The target is a bacterial NIL domain-containing protein, or possibly one domain of it: MAKLRMLITATAEQVKEPFLWRLGKDYNVVVNVKRANFTEDGGYAYVELEGSVEEIQRATAWLQTTGMIIEPEDRSLFPEQKPG

The starting binder is a nanobody (VHH), numbered sequentially along its chain: QVQLQESGGGLVQPGGSLRLSCAASGFTDSILLMRWYRQAPGEEREFVAFITVRGGLTNYADSVKGRFTISRDNGKNTLYLQMNSLKPEDTAVYFCVADGRYSETSWGQGTQVTVSS

A model of the two together, with the target as the first chain:
């Protein structure tokens, strides 16, 4: 089991999606919100995901498809994207 | 603890520009992101913009998009807000805000911006 802290930022459009709930529902990870601030204009959440490395990577990959920006504190779990 | 000091407020005519600065000192290594908020007399505080410290990612309130720009200098822990095309409704006290990963949110004392003809 691993723990990874990350800063997730979202635009006004993106905060309309219940992404924290979807993380807990669709992936076998525990989502622990350390700090968050959201308004109708967007916001951020600083969270800790706990689970297998594979499940944390799957959850993070999904978050990236939403257009939200993810800044993980330990990038060793997330190999650099290949040049396209 | 993080200490924040705003500057750059003043009186400006509609359509004018101002640049606000906020110097951060103290335990600045823990800062996740910095924000600008504003508060007009008798109103609630209103989010203006934020910028993430590590990635430089920005977000703006709809009311200021295209007119205001938030930025940071590299390595100097100074936050800026460039305000263009100012309107009377932008009149407020502007606060610098820092959110830390380990500590409470820190607020500056505010700087007054007045937009009037």

All structures and outcomes here are computational predictions, and none was measured experimentally.

Round 1. What does L33V, in the binder's CDR1 loop, do to the starting design?

Result: The variant ranks better and becomes the reference, the design that receives the next mutation. Leu33 rests against target Leu7 and Tyr44, and Val33 keeps both partners. The shorter, branched side chain may fit this hydrophobic patch more comfortably.

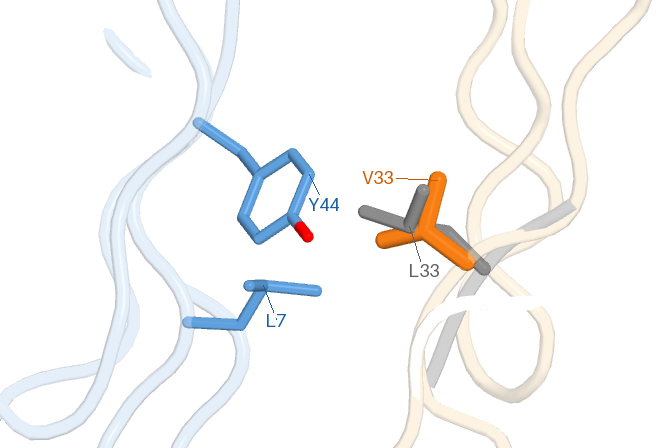
L33V beside target Leu7 and Tyr44, with the old side chain gray, the new one orange and target residues blue. Each close-up shows one of several predicted models, with close polar atoms joined by dashes; the discussion ignores those that don't recur across predictions.

Round 2. How does L32Y in CDR1 fare together with D99Q in CDR3?

Result: The calculation strongly disfavors the pair. In the reference, Leu32 touches target Arg35 and Tyr46, while Asp99 forms a salt bridge with that arginine and a hydrogen bond to target Tyr44. The variant cannot be placed reliably, so its contacts are unknown. Tyrosine's bulk, the lost negative charge, or both could be responsible.

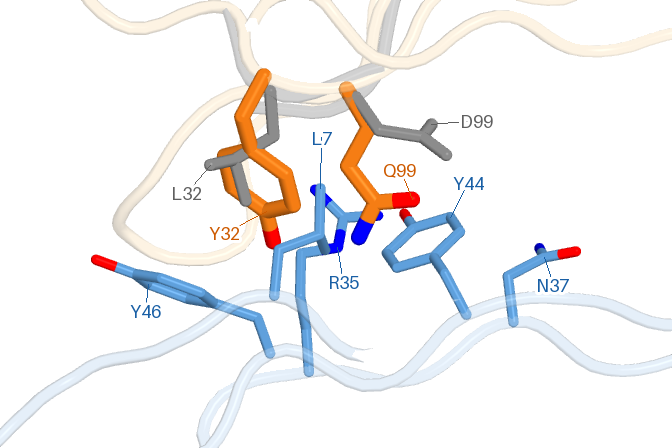
L32Y and D99Q overlaid on the earlier pose, near target Arg35, Tyr44 and Tyr46.

Round 3. What follows from F50L in CDR2 with T105S in CDR3?

Result: This design ranks worse and is set aside. Phe50 covers target Thr9 and Gly43, whereas Leu50 reaches only Gly43. Ser105 preserves threonine's hydrogen bond to target Arg35. Reduced packing at position 50 is a plausible cause, though the mutations are not separated.

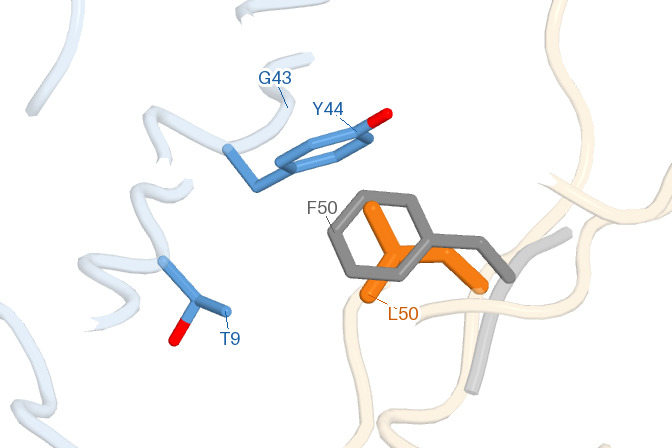
F50L with target Thr9, Gly43 and Tyr44.

Round 4. What is the effect of G55N in CDR2?

Result: It is disfavored, and glycine stays. The Gly55 backbone hydrogen-bonds to target Glu71, while Asn55 only lies against that residue. Glycine's conformational freedom may let the loop aim its backbone at the carboxylate.

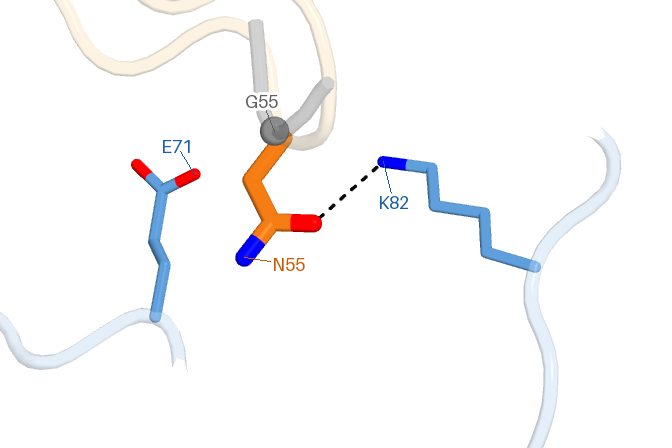
G55N with target Glu71 and Lys82.

Round 5. How do L57H in CDR2 and G100D in CDR3 affect the ranking?

Result: The calculation favors the pair, and both enter the reference. His57 retains leucine's packing with target Ile69 and Glu71 but gives up Thr9. Asp100 keeps glycine's backbone hydrogen bond to target Arg35 and adds a salt bridge to it. That charge pairing is an appealing explanation, but this round alone cannot assign the credit.

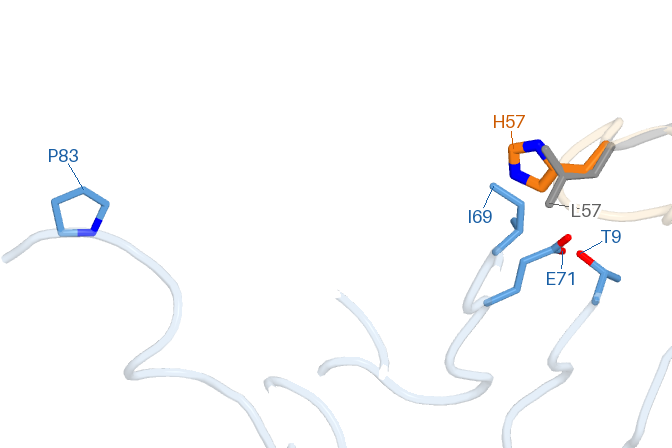
L57H with target Thr9, Ile69 and Glu71.

Round 6. What happens with V33K in CDR1?

Result: The design ranks far worse, so valine remains. No dependable binding arrangement emerges for the variant. Val33 sits against target Leu7 and Tyr44, and a long, positively charged lysine is probably costly to bury on that largely nonpolar surface.

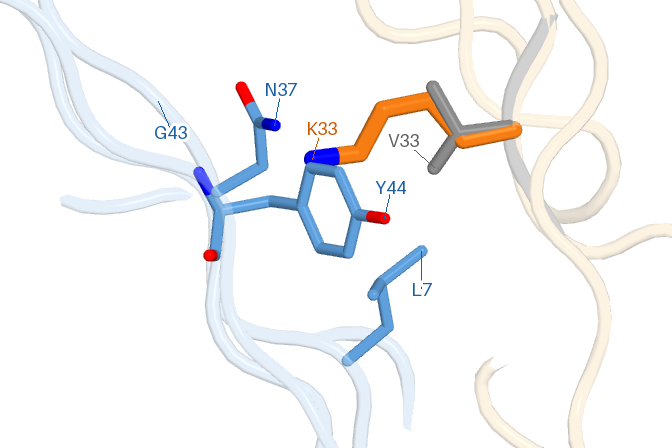
V33K overlaid on the earlier pose, near target Leu7 and Tyr44.

Round 7. Where does S103D, in CDR3, leave the design?

Result: The ranking is essentially unchanged, and the reference keeps serine. Ser103 hydrogen-bonds to the backbone of target Lys34, while Asp103 instead forms a salt bridge with target Arg35. One polar interaction may simply offset the other, especially as binder Asp99 and Asp100 already pair with this arginine.

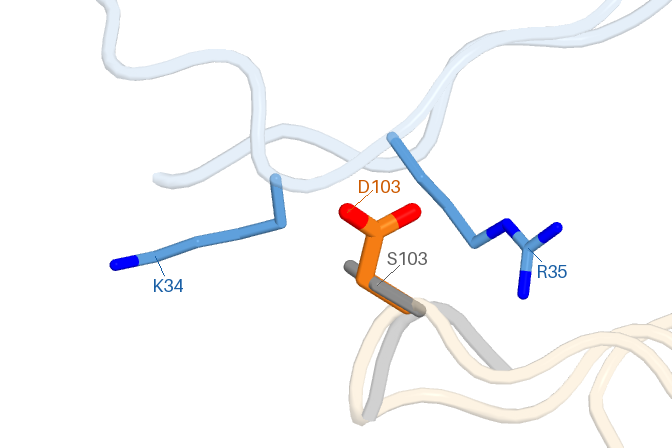
S103D with target Lys34 and Arg35.

Round 8. What about T52V in CDR2 combined with S103P in CDR3?

Result: The combination is disfavored and dropped. Thr52 fits against target Leu7 and Glu71 and hydrogen-bonds to the glutamate. Valine lacks the hydroxyl and only grazes these residues and target Thr9. Pro103 exchanges serine's hydrogen bond for packing with target Lys34 and Arg35. The binder also shifts, parting Val33 from target Leu7 and Phe50 from target Thr9. Either the missing hydroxyl or proline's rigidity could underlie this.

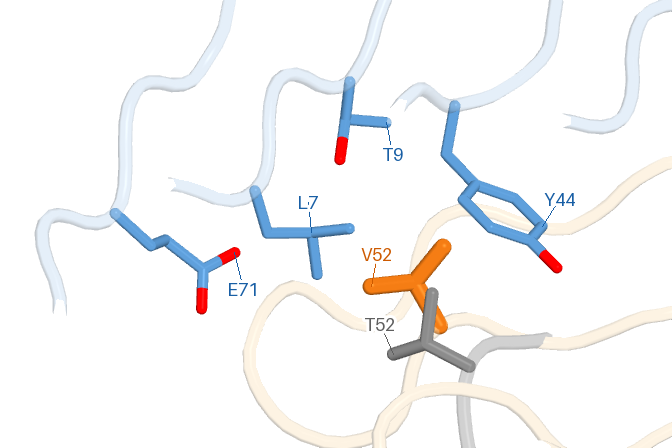
T52V with target Leu7, Thr9 and Glu71.

Round 9. How does F50Y in CDR2 compare with the reference?

Result: Tyrosine ranks worse, and phenylalanine stays. Tyr50 still touches target Gly43 and gains a hydrogen bond to its backbone, but loses target Thr9, as Leu50 does in round 3. Packing against Thr9 may be worth more than the added polar bond.

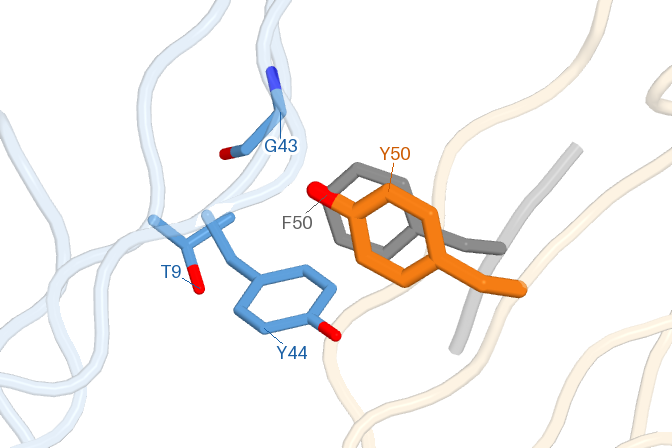
F50Y with target Thr9, Gly43 and Tyr44.

Round 10. What comes of pairing V33R in CDR1 with D99Q in CDR3?

Result: The pair ranks far worse and is discarded. Its placement is too uncertain to read contacts from. Arginine brings a charge to where Val33 meets target Leu7 and Tyr44, and glutamine cannot reproduce Asp99's salt bridge to target Arg35. Either change might be enough.

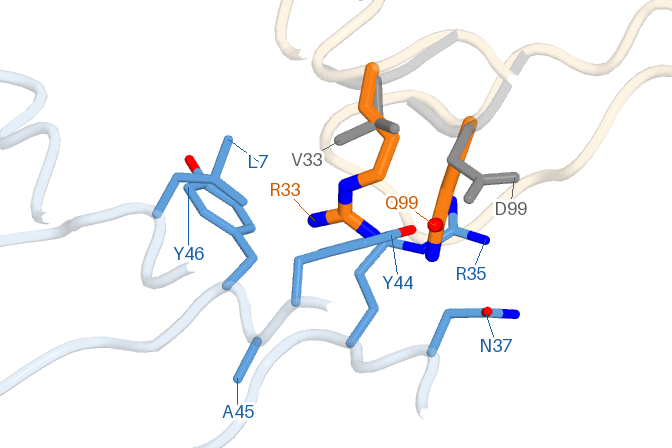
V33R and D99Q overlaid on the earlier pose, near target Leu7, Arg35 and Tyr44.

Round 11. How does the design respond to F50L in CDR2 with D99G in CDR3?

Result: It is heavily disfavored, and the reference stands. No reliable complex is predicted. The mutations remove both the ring that covers target Thr9 and Gly43 and the carboxylate that engages target Arg35 and Tyr44. Every replacement of Asp99 so far accompanies a large drop, although always with a second mutation.

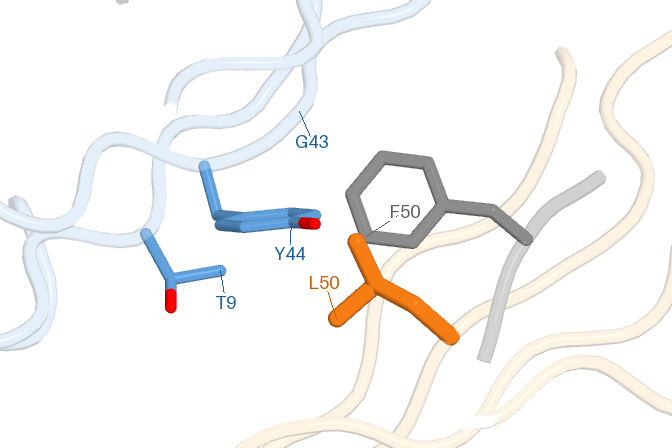
F50L beside target Thr9, Gly43 and Tyr44.

Round 12. What does V33G do in CDR1?

Result: Glycine ranks far worse and is not kept. The variant has no trustworthy position on the target. Without a side chain, residue 33 presumably leaves target Leu7 and Tyr44 uncovered, and the loop may become more flexible. Smaller is evidently favored only up to a point.

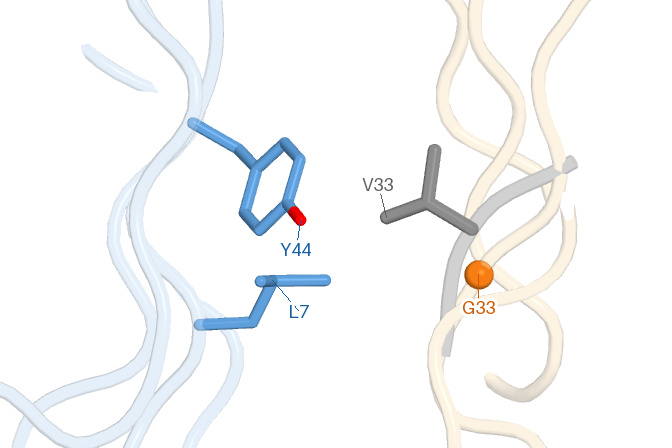
V33G with target Leu7 and Tyr44.

Round 13. What is the outcome of D100I in CDR3?

Result: The calculation disfavors it, so aspartate stays. Ile100 maintains the backbone hydrogen bond to target Arg35 but cannot form the salt bridge. This single mutation supports the idea that the negative charge introduced in round 5 is useful.

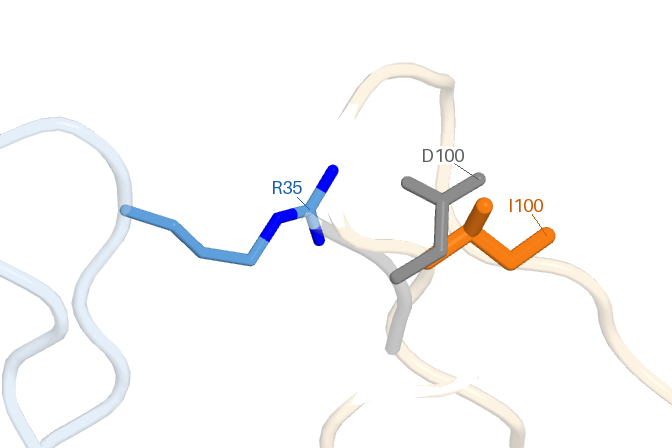
D100I with target Arg35.

Round 14. How does L32I in CDR1 fare alongside S103D in CDR3?

Result: Together they rank better and become the new reference. Leu32 touches only target Tyr46 in the preceding reference, while Ile32 reaches target Arg35 as well. Asp103 again trades the bond to target Lys34 for a salt bridge with that arginine. Nearby, binder Arg101 gains contact with target Phe78, and binder Tyr102 with target Pro79 and Gln81. Since S103D alone is neutral, the gain seems to need Ile32, by itself or in concert with Asp103.

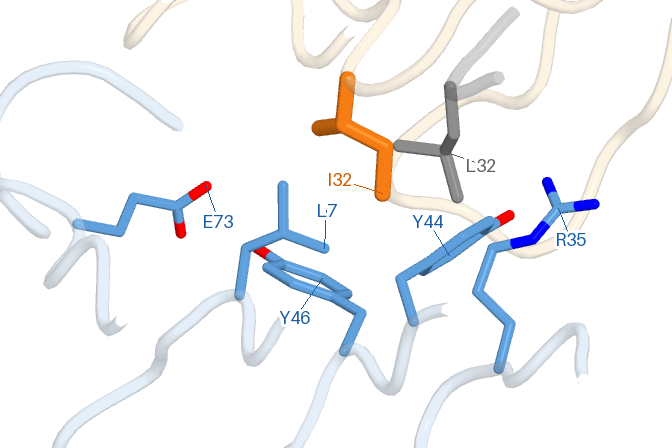
L32I with target Arg35, Tyr44 and Tyr46.

Round 15. What if V33L in CDR1 and D103S in CDR3 restore two starting residues?

Result: The reversal ranks worse and is not adopted. Leu33 touches target Tyr44 but lacks valine's contact with target Leu7. Ser103 offers target Arg35 a backbone hydrogen bond in place of the salt bridge. The outcome agrees with round 1's preference for valine, though either mutation may contribute.

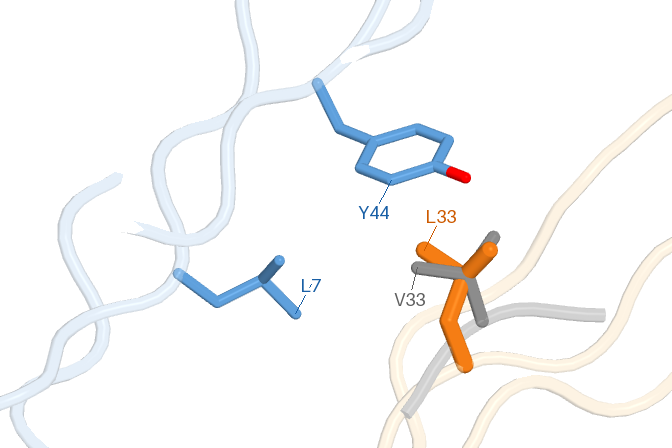
V33L with target Leu7 and Tyr44.

Round 16. What happens when N59I in CDR2 joins Y102N in CDR3?

Result: The variant ranks about level with the reference, which is retained. Asn59's hydrogen bond to the backbone of target Asp41 gives way to isoleucine packing against target Thr9 and Thr11. Tyr102 bonds to the backbone of target Pro79 and lies along Gln81, Lys82 and Pro83, whereas Asn102 makes no lasting contact. A gain at one site may balance a loss at the other.

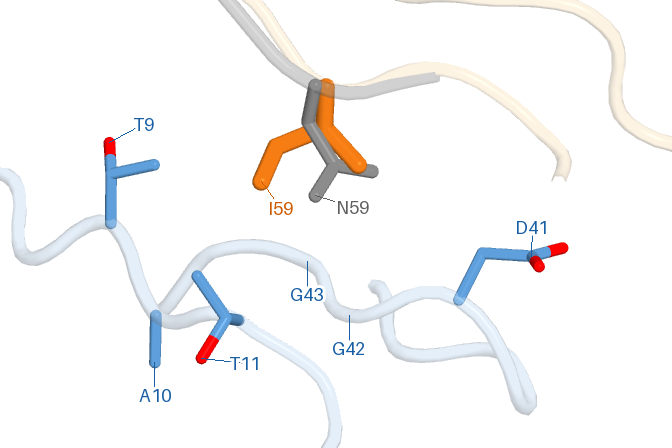
N59I with target Thr9, Thr11 and Asp41.

Round 17. Where do I32R in CDR1 and N59S in CDR2 take the design?

Result: It is strongly disfavored, and neither mutation carries forward. The predicted complex is too uncertain to interpret. Ile32 lies against target Arg35 and Tyr46, so an arginine there could meet crowding and charge repulsion. The shorter Ser59 might also miss asparagine's bond to the backbone of target Asp41.

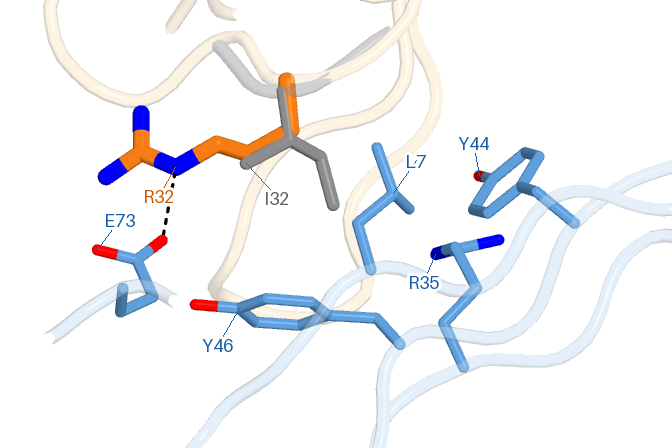
I32R with target Arg35, Tyr44 and Tyr46.

Round 18. What results from V33L in CDR1 with Y102G in CDR3?

Result: This pair ranks far worse, leaving the reference in place. Leu33 again keeps target Tyr44 and loses Leu7, while Gly102 gives up tyrosine's contacts with target Pro79 and Gln81 through Pro83. Binder Arg101 and Glu104 also stop packing against target Phe78 and Lys82, respectively. Round 16 tolerates similar CDR3 losses, so these alone do not explain the size of the drop. Leu33 or a more flexible loop may add to the cost.

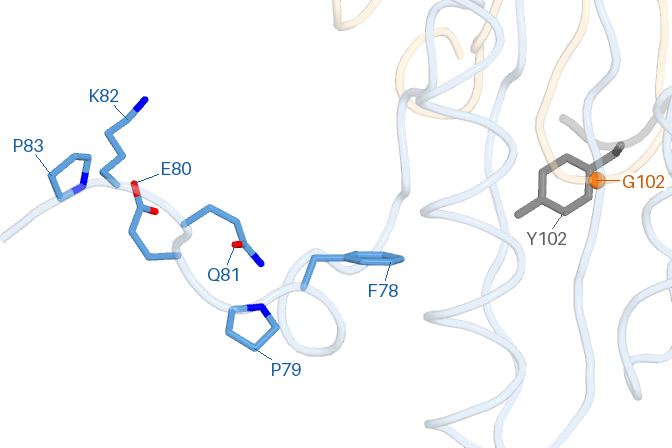
Y102G with target residues Phe78 through Pro83.

The best design overall comes from round 14 and carries L32I, L33V, L57H, G100D and S103D. It ranks far better than the start, and its interface is predicted with confidence.

Final sequence: QVQLQESGGGLVQPGGSLRLSCAASGFTDSIIVMRWYRQAPGEEREFVAFITVRGGHTNYADSVKGRFTISRDNGKNTLYLQMNSLKPEDTAVYFCVADDRYDETSWGQGTQVTVSS

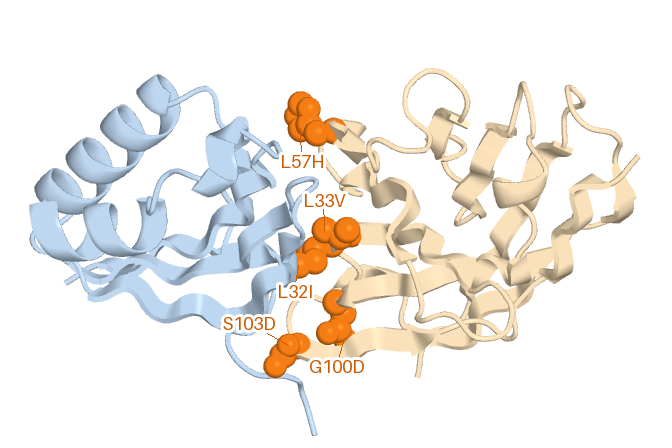
The final complex, with the target pale blue, the binder pale orange and side chains that differ from the start as orange spheres.

The predictions favor a binder that surrounds target Arg35 with acidic side chains and hydrogen bonds from CDR3. Asp99, Asp100 and Asp103 all form salt bridges to it. Asp100 has the most direct support, Asp99 appears important but is changed only in pairs, and Asp103 makes little difference alone. Beside them, Arg101 and Tyr102 reach the target's Phe78 to Pro83 loop, although the tyrosine can be replaced in at least one combination.

In CDR1, the calculation prefers branched hydrophobic residues: Val33 against target Leu7 and Tyr44, and Ile32 against target Arg35 and Tyr46. In CDR2, it favors Phe50 over target Thr9 and Gly43, with the Thr52 hydroxyl and Gly55 backbone bonding to target Glu71. Changes to avoid are a positive charge or glycine at position 33, tyrosine at 50, asparagine at 55 and loss of the acid at 100. Paired mutations also caution against tyrosine or arginine at 32, leucine at 50, valine at 52 and removing the carboxylate of Asp99.